The target was a carrier domain-containing protein from Bacteroidota.

Target sequence: MQLEEVLENVKTVIDNSIGFPAKDIELEQTLFDELGIDSIDLVDILFELEHLYGIELKISDIESQARERLGDQPYEIDGVITPEGLKVISEFMTEVNPEKFVEGLTVHQLVQLFTVHSLCKIVLYRIDEEANKT

Starting binder sequence: MVEKLKKIAEKFAKTDEDLKREIKELLYLKKKGPDEDDVLKILRTIIKKFFKKLLEKYNKENPDDPLSLSDQIMLLEIIVEAIRELLKENQ

All complex structures were predicted, and every effect on binding was computed from them rather than measured.

The first variant introduced K48R, S68D and S70Y into the binder. Lys48 had lain against target Ile40 and Val43 and formed a salt bridge with Asp44, while both serines hydrogen-bonded to target His108, with Ser70 also touching Val111. Predicted affinity rose, and this variant became the running best. Arg48 and Asp68 preserved the salt bridge and hydrogen bond, respectively. Tyr70 gave up its hydrogen bond but covered target Val107, His108 and Val111. An aromatic ring plausibly suited this largely nonpolar patch, although no substitution was tested alone.

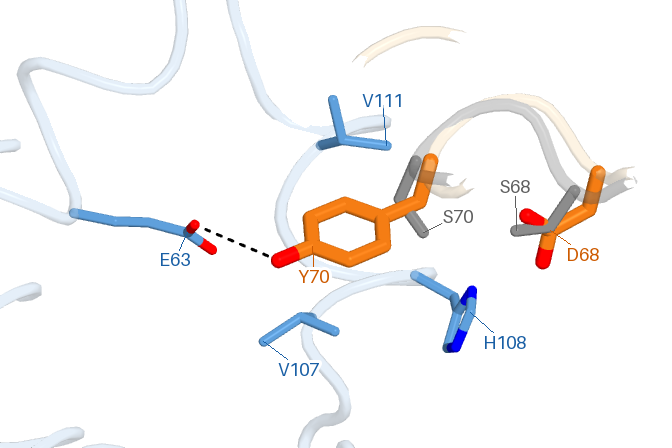
S70Y and S68D near target Glu63, Val107, His108 and Val111, with old side chains gray, new ones orange and target residues blue. Throughout, dashed lines are the polar contacts of just the one model drawn; the text goes by what most predictions agree on, which may be fewer bonds.

Next came F51M, L55N and D68S. Phe51 had rested on target Ser39 and Ile40, Leu55 had grazed the same pair, and Asp68 had hydrogen-bonded to target His108. The variant underperformed the running best in silico. Met51, Asn55 and Ser68 made only marginal contact, and binder Lys52 left target Ile40. The lost bond to His108 may have contributed, as may the looser coverage of Ile40.

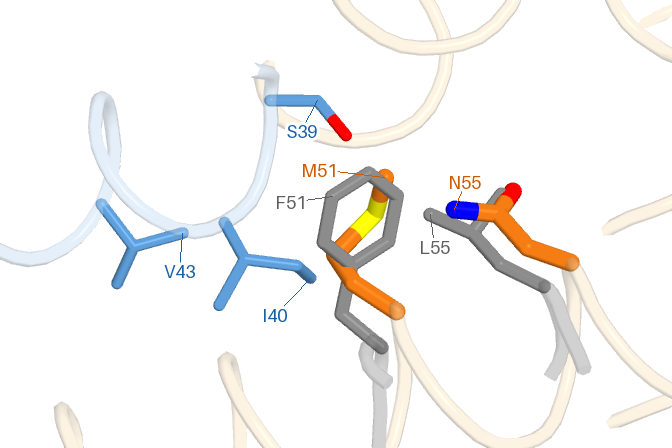
F51M and L55N beside target Ser39, Ile40 and Val43.

D37E, L55V and L69F altered an aspartate hydrogen-bonded to target His51, the peripheral Leu55, and a leucine seated on target Phe32. The result was a large predicted loss. Glu37 stayed near His51 without the hydrogen bond, and Val55 fell out of contact. Phe69 reached target Phe32, Asp38, Ser39 and Val111, but binder Ile73 lost Phe32, suggesting that the larger ring disturbed its neighbor's fit.

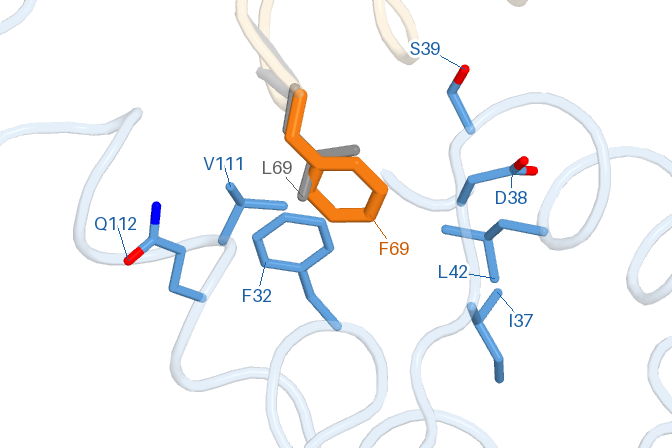
L69F among target Phe32, Asp38, Ser39 and Val111.

Y70D and D71E replaced the ring covering target Val107, His108 and Val111 and an aspartate at the fringe of His108. By the model, this variant was less likely to bind. Asp70 hydrogen-bonded to His108 but reached neither valine, Asp68 lost its own bond to that histidine, and Glu71 had no persistent contact. A small charged group was probably a poor exchange for the nonpolar coverage.

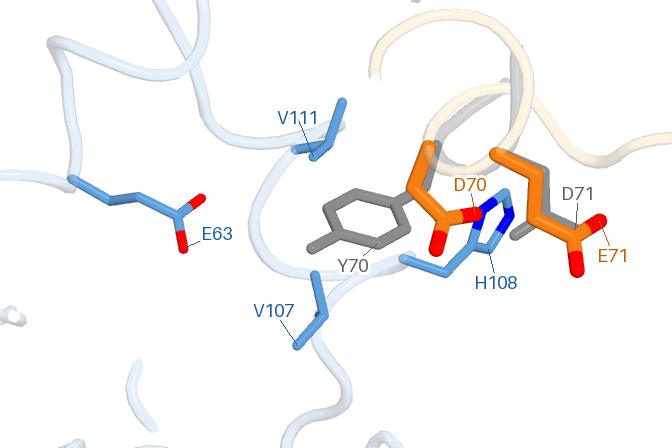
Y70D and D71E near target Val107, His108 and Val111.

The fifth variant combined L69F, Y70L and V80L. The original residues had contacted target Phe32, the patch around His108, and Phe47, respectively. Predicted affinity fell sharply. Leu70 retained the tyrosine's partners, whereas Leu80 lost contact with the target. Phe69 again spread toward target Asp38 and Ser39 while binder Ile73 came off Phe32, reinforcing the inference that a ring fitted poorly here.

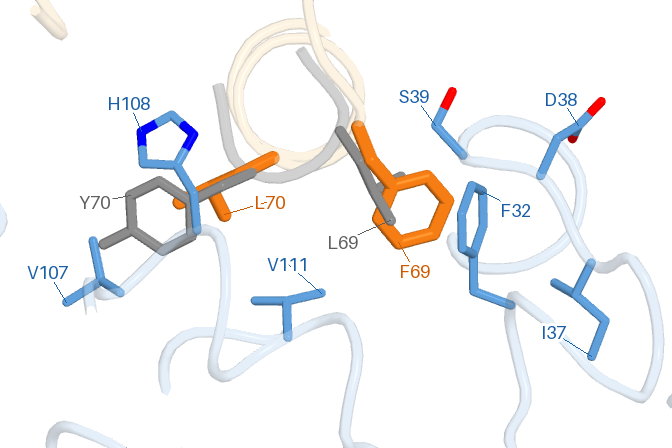
L69F and Y70L with target Phe32, Asp38, Ser39, Val107, His108 and Val111.

R48E, F51W and L69I changed the arginine paired with target Asp44, the phenylalanine on Ser39 and Ile40, and the leucine on Phe32. The combination was expected to hurt binding considerably. Glu48 and Trp51 each kept only target Ile40, while Ile69 added Asp38 and Ser39. Reversing the charge at position 48 removed a salt bridge and probably introduced repulsion from this acidic target helix.

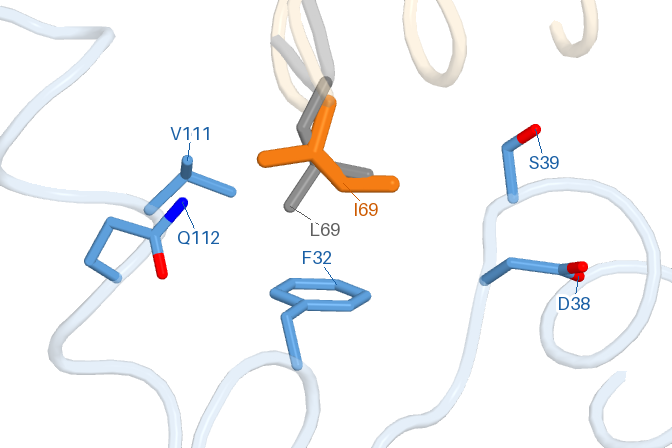
L69I beside target Phe32, Asp38 and Ser39.

L40A, D68N and E77Q followed. Leu40 had touched target Phe47 and His51, and Asp68 had bonded to His108. Glu77 had lain along target Lys58, hydrogen-bonding to Ser60 and to the backbone of Ile59 and Ser60. The model indicated a loss in affinity. Ala40 no longer reached the target, Asn68 lacked the hydrogen bond, and Gln77 held Ser60 but released the Ile59 backbone. A new salt bridge from binder Glu81 to Lys58 apparently did not compensate.

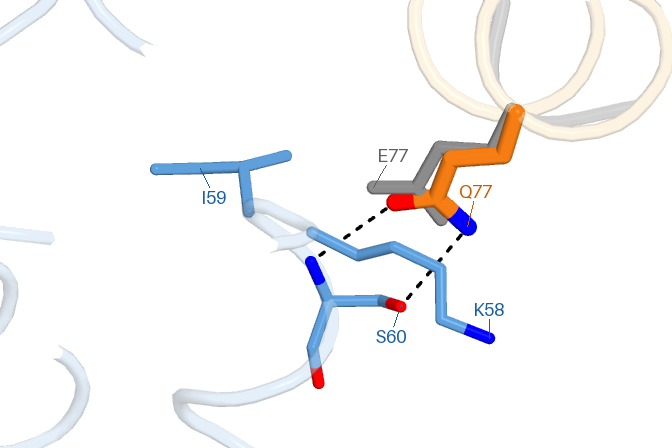
E77Q beside target Lys58, Ile59 and Ser60.

The eighth variant paired L43Q, at a leucine lying against target Phe47, with E77Q, at the glutamate bonded to target Ile59 and Ser60. It was much less likely to bind, by the model. Gln43 only brushed Phe47, and Gln77 stayed by target Lys58 without any of the hydrogen bonds. Weakening a hydrophobic contact and a polar anchor together probably explained the size of the drop.

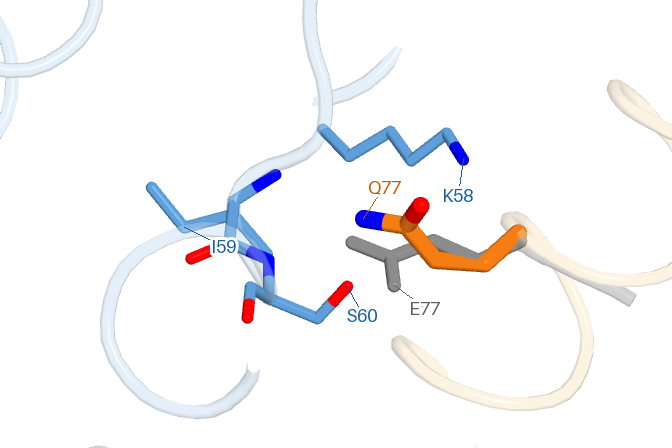
E77Q with target Lys58, Ile59 and Ser60.

L43M, R44Y and R48E were then tested together. Leu43 and Arg44 had both contacted target Phe47. Arg44 had also formed salt bridges with target Asp44 and Glu48, and Arg48 with Asp44. Predicted affinity declined. Met43 retained Phe47, and Tyr44 spread across target Ile40, Val43, Asp44 and Phe47, but the salt bridges at both arginine positions disappeared. The extra packing seemingly could not replace charge complementarity.

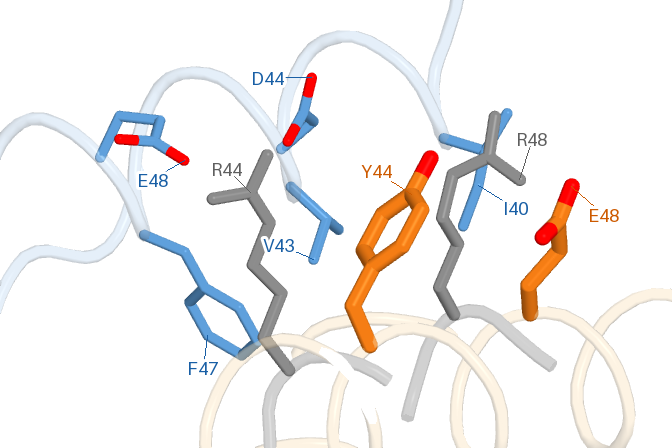
R44Y and R48E facing target Ile40, Val43, Asp44, Phe47 and Glu48.

R48H, Y70L and E77D affected the salt bridge to target Asp44, the ring over Val107, His108 and Val111, and the bonds to Ile59 and Ser60. This variant underperformed markedly in silico. Binder His48 offered Asp44 a hydrogen bond in place of the salt bridge, and Leu70 kept the same partners. Asp77 still bonded to Ser60 but lost the backbone interactions, probably because it was too short.

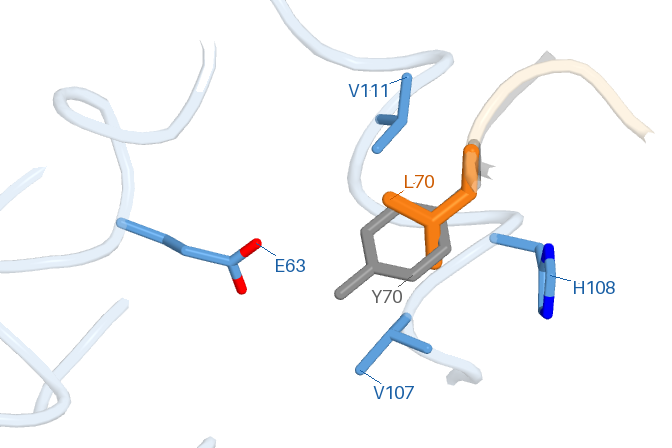
Y70L near target Val107, His108 and Val111.

In the next variant, L43V and R48Y replaced the leucine on target Phe47 and the arginine that met target Ile40, Val43 and Asp44. A large predicted loss followed. The shorter Val43 of the binder did not reach the target, and Tyr48 touched Ile40 and hydrogen-bonded to Asp44 without a salt bridge. Reach at position 43 and positive charge at 48 both appeared to matter, though their effects were not separated.

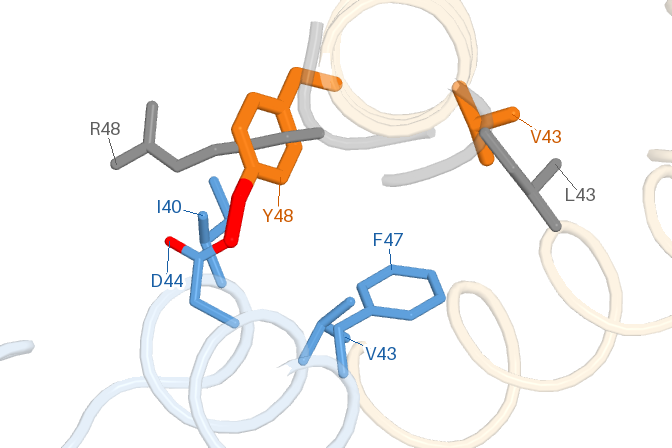
R48Y and L43V opposite target Ile40, Val43, Asp44 and Phe47.

F51G and R84K removed the ring on target Ser39 and Ile40 and exchanged an arginine that had formed salt bridges with target Glu50 and Glu56. The variant outperformed the running best in silico and took its place. Gly51 made almost no contact, but binder Arg48 gained hydrogen bonds to target Ser17 and a salt bridge with Asp41. Lys84 kept Glu50 and added contact with target Phe47, while binder Asp37 lost target His51. Removing the ring may have given Arg48 room, although either substitution could have driven the gain.

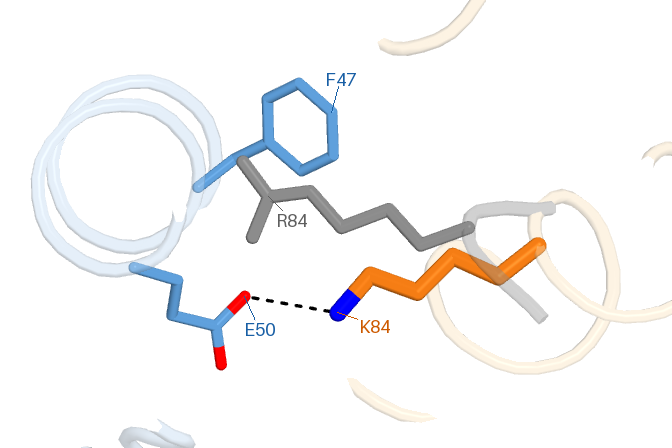
R84K near target Phe47 and Glu50, with the old binder laid onto the new pose.

E36D and L43Q changed a glutamate at the edge of target His51 and the leucine against target Phe47. The pair was expected to hurt binding. Asp36 made no lasting contact, and although Gln43 still met Phe47, binder Lys52 and Val80 lost target Ile40 and Val43, respectively. A polar amide was probably a poorer partner for the aromatic ring.

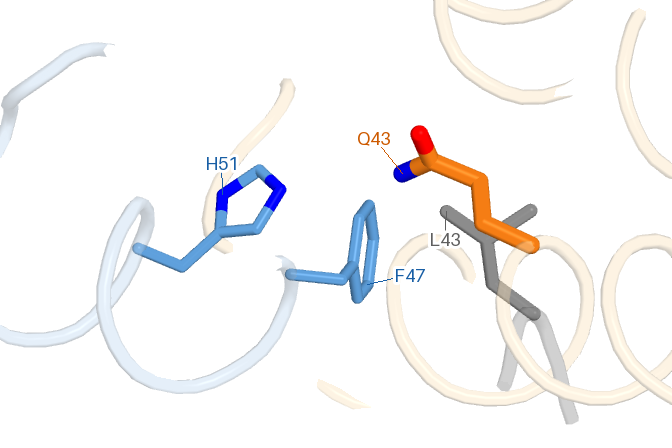
L43Q beside target Phe47 and His51.

Another variant carried L40A, L55I and E77Q. Leu40 had contacted target Phe47 and His51, Leu55 had touched Ile40, and Glu77 had lain by Lys58 while bonding to the Ile59 backbone. Computed affinity decreased. Ala40 kept both partners, Ile55 made only glancing contact, and Gln77 shifted from Lys58 to target Val43, bonding to the Leu57 and Ile59 backbone. Losing the negative charge near Lys58 may have contributed, consistent with the earlier E77Q variants.

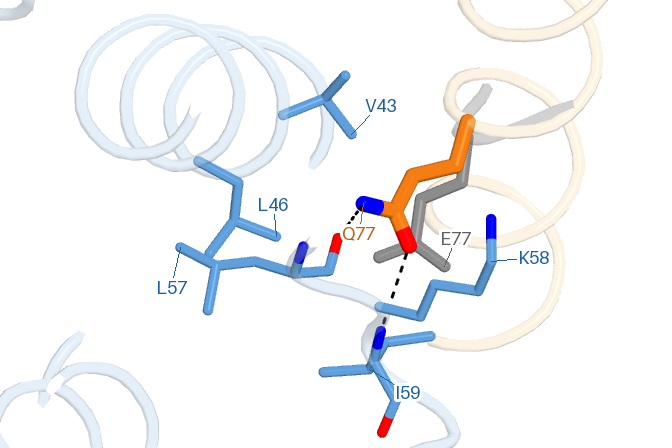
E77Q among target Val43, Leu57, Lys58 and Ile59.

E36D and L75I involved the glutamate bordering target His51 and a leucine with no persistent target contact. Predicted affinity was essentially unchanged, and the running best was retained. Neither new side chain engaged the target. This tolerance suggested that L43Q had caused the loss when it was paired with E36D.

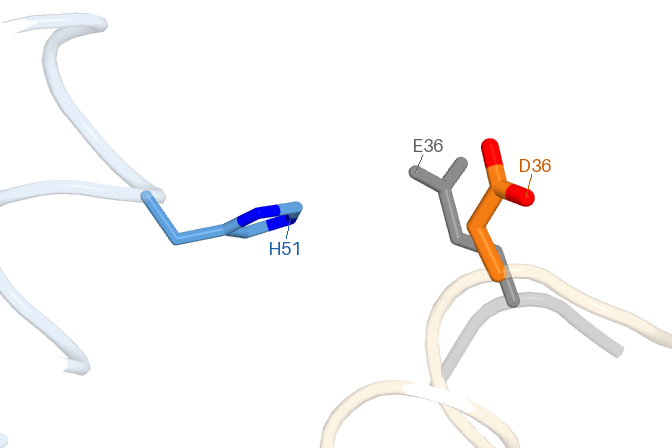
E36D near target His51.

L55E, V80Q and E81I replaced a leucine on target Ile40, a valine on target Val43, and a glutamate close to the like-charged target Glu50. Predicted affinity dropped steeply. Glu55 lost contact, Gln80 moved to target Phe47, Ile81 only skimmed Lys58, and binder Arg48 lost its bonds to Ser17. Placing polar groups at nonpolar contacts probably outweighed any relief of repulsion.

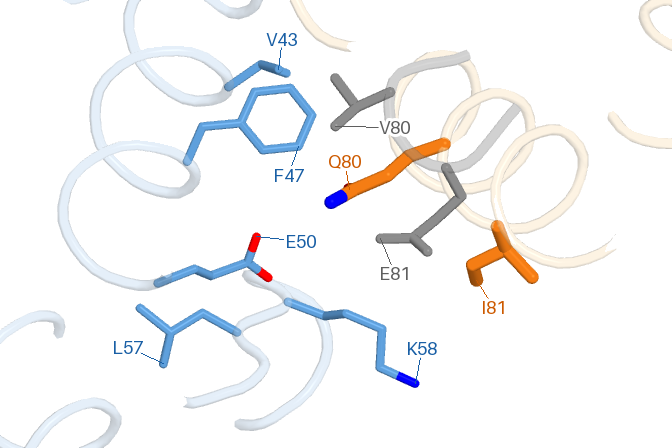
V80Q and E81I near target Val43, Phe47, Glu50 and Lys58.

The best design overall was the twelfth variant, carrying K48R, F51G, S68D, S70Y and R84K. By the model, it was far more likely to bind than the starting design, and its interface was predicted with confidence.

Final binder sequence: MVEKLKKIAEKFAKTDEDLKREIKELLYLKKKGPDEDDVLKILRTIIRKFGKKLLEKYNKENPDDPLDLYDQIMLLEIIVEAIKELLKENQ

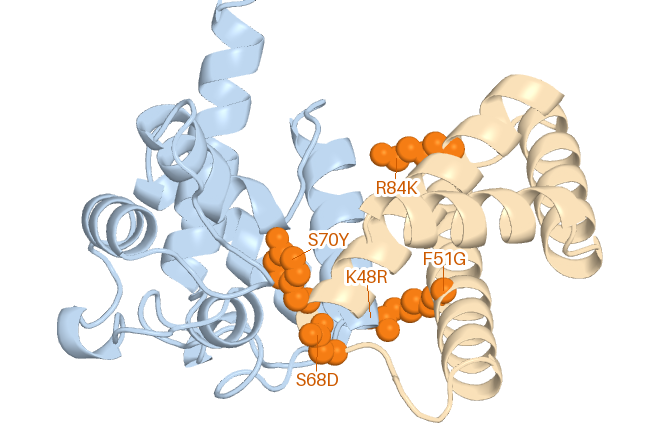
The final complex, with the target pale blue, the binder pale orange and side chains that differ from the start as orange spheres.

The predictions favored a binder that presented aliphatic side chains from two helices: Leu40, Leu43 and Ile47 against target Phe47, Leu69 and Ile73 against target Phe32, and Leu55, Leu76 and Val80 along target Ile40 and Val43. Positive charge suited the target's acidic face, with binder Arg44 meeting Asp44 and Glu48, Arg48 meeting Asp41 and Asp44, and Lys84 meeting Glu50. Also favored were binder Tyr70 over target Val107, His108 and Val111, where it finally bonded to Glu63 as well, Asp68 beside His108, and Glu77 at target Lys58 and the Ile59 backbone. Position 51 needed no large side chain.

Because substitutions were always combined, individual preferences remained inferences. The predictions argued against replacing Arg48 with neutral or acidic residues, enlarging or reshaping Leu69, shortening or neutralizing Glu77, and putting polar residues at binder positions 43, 55 or 80.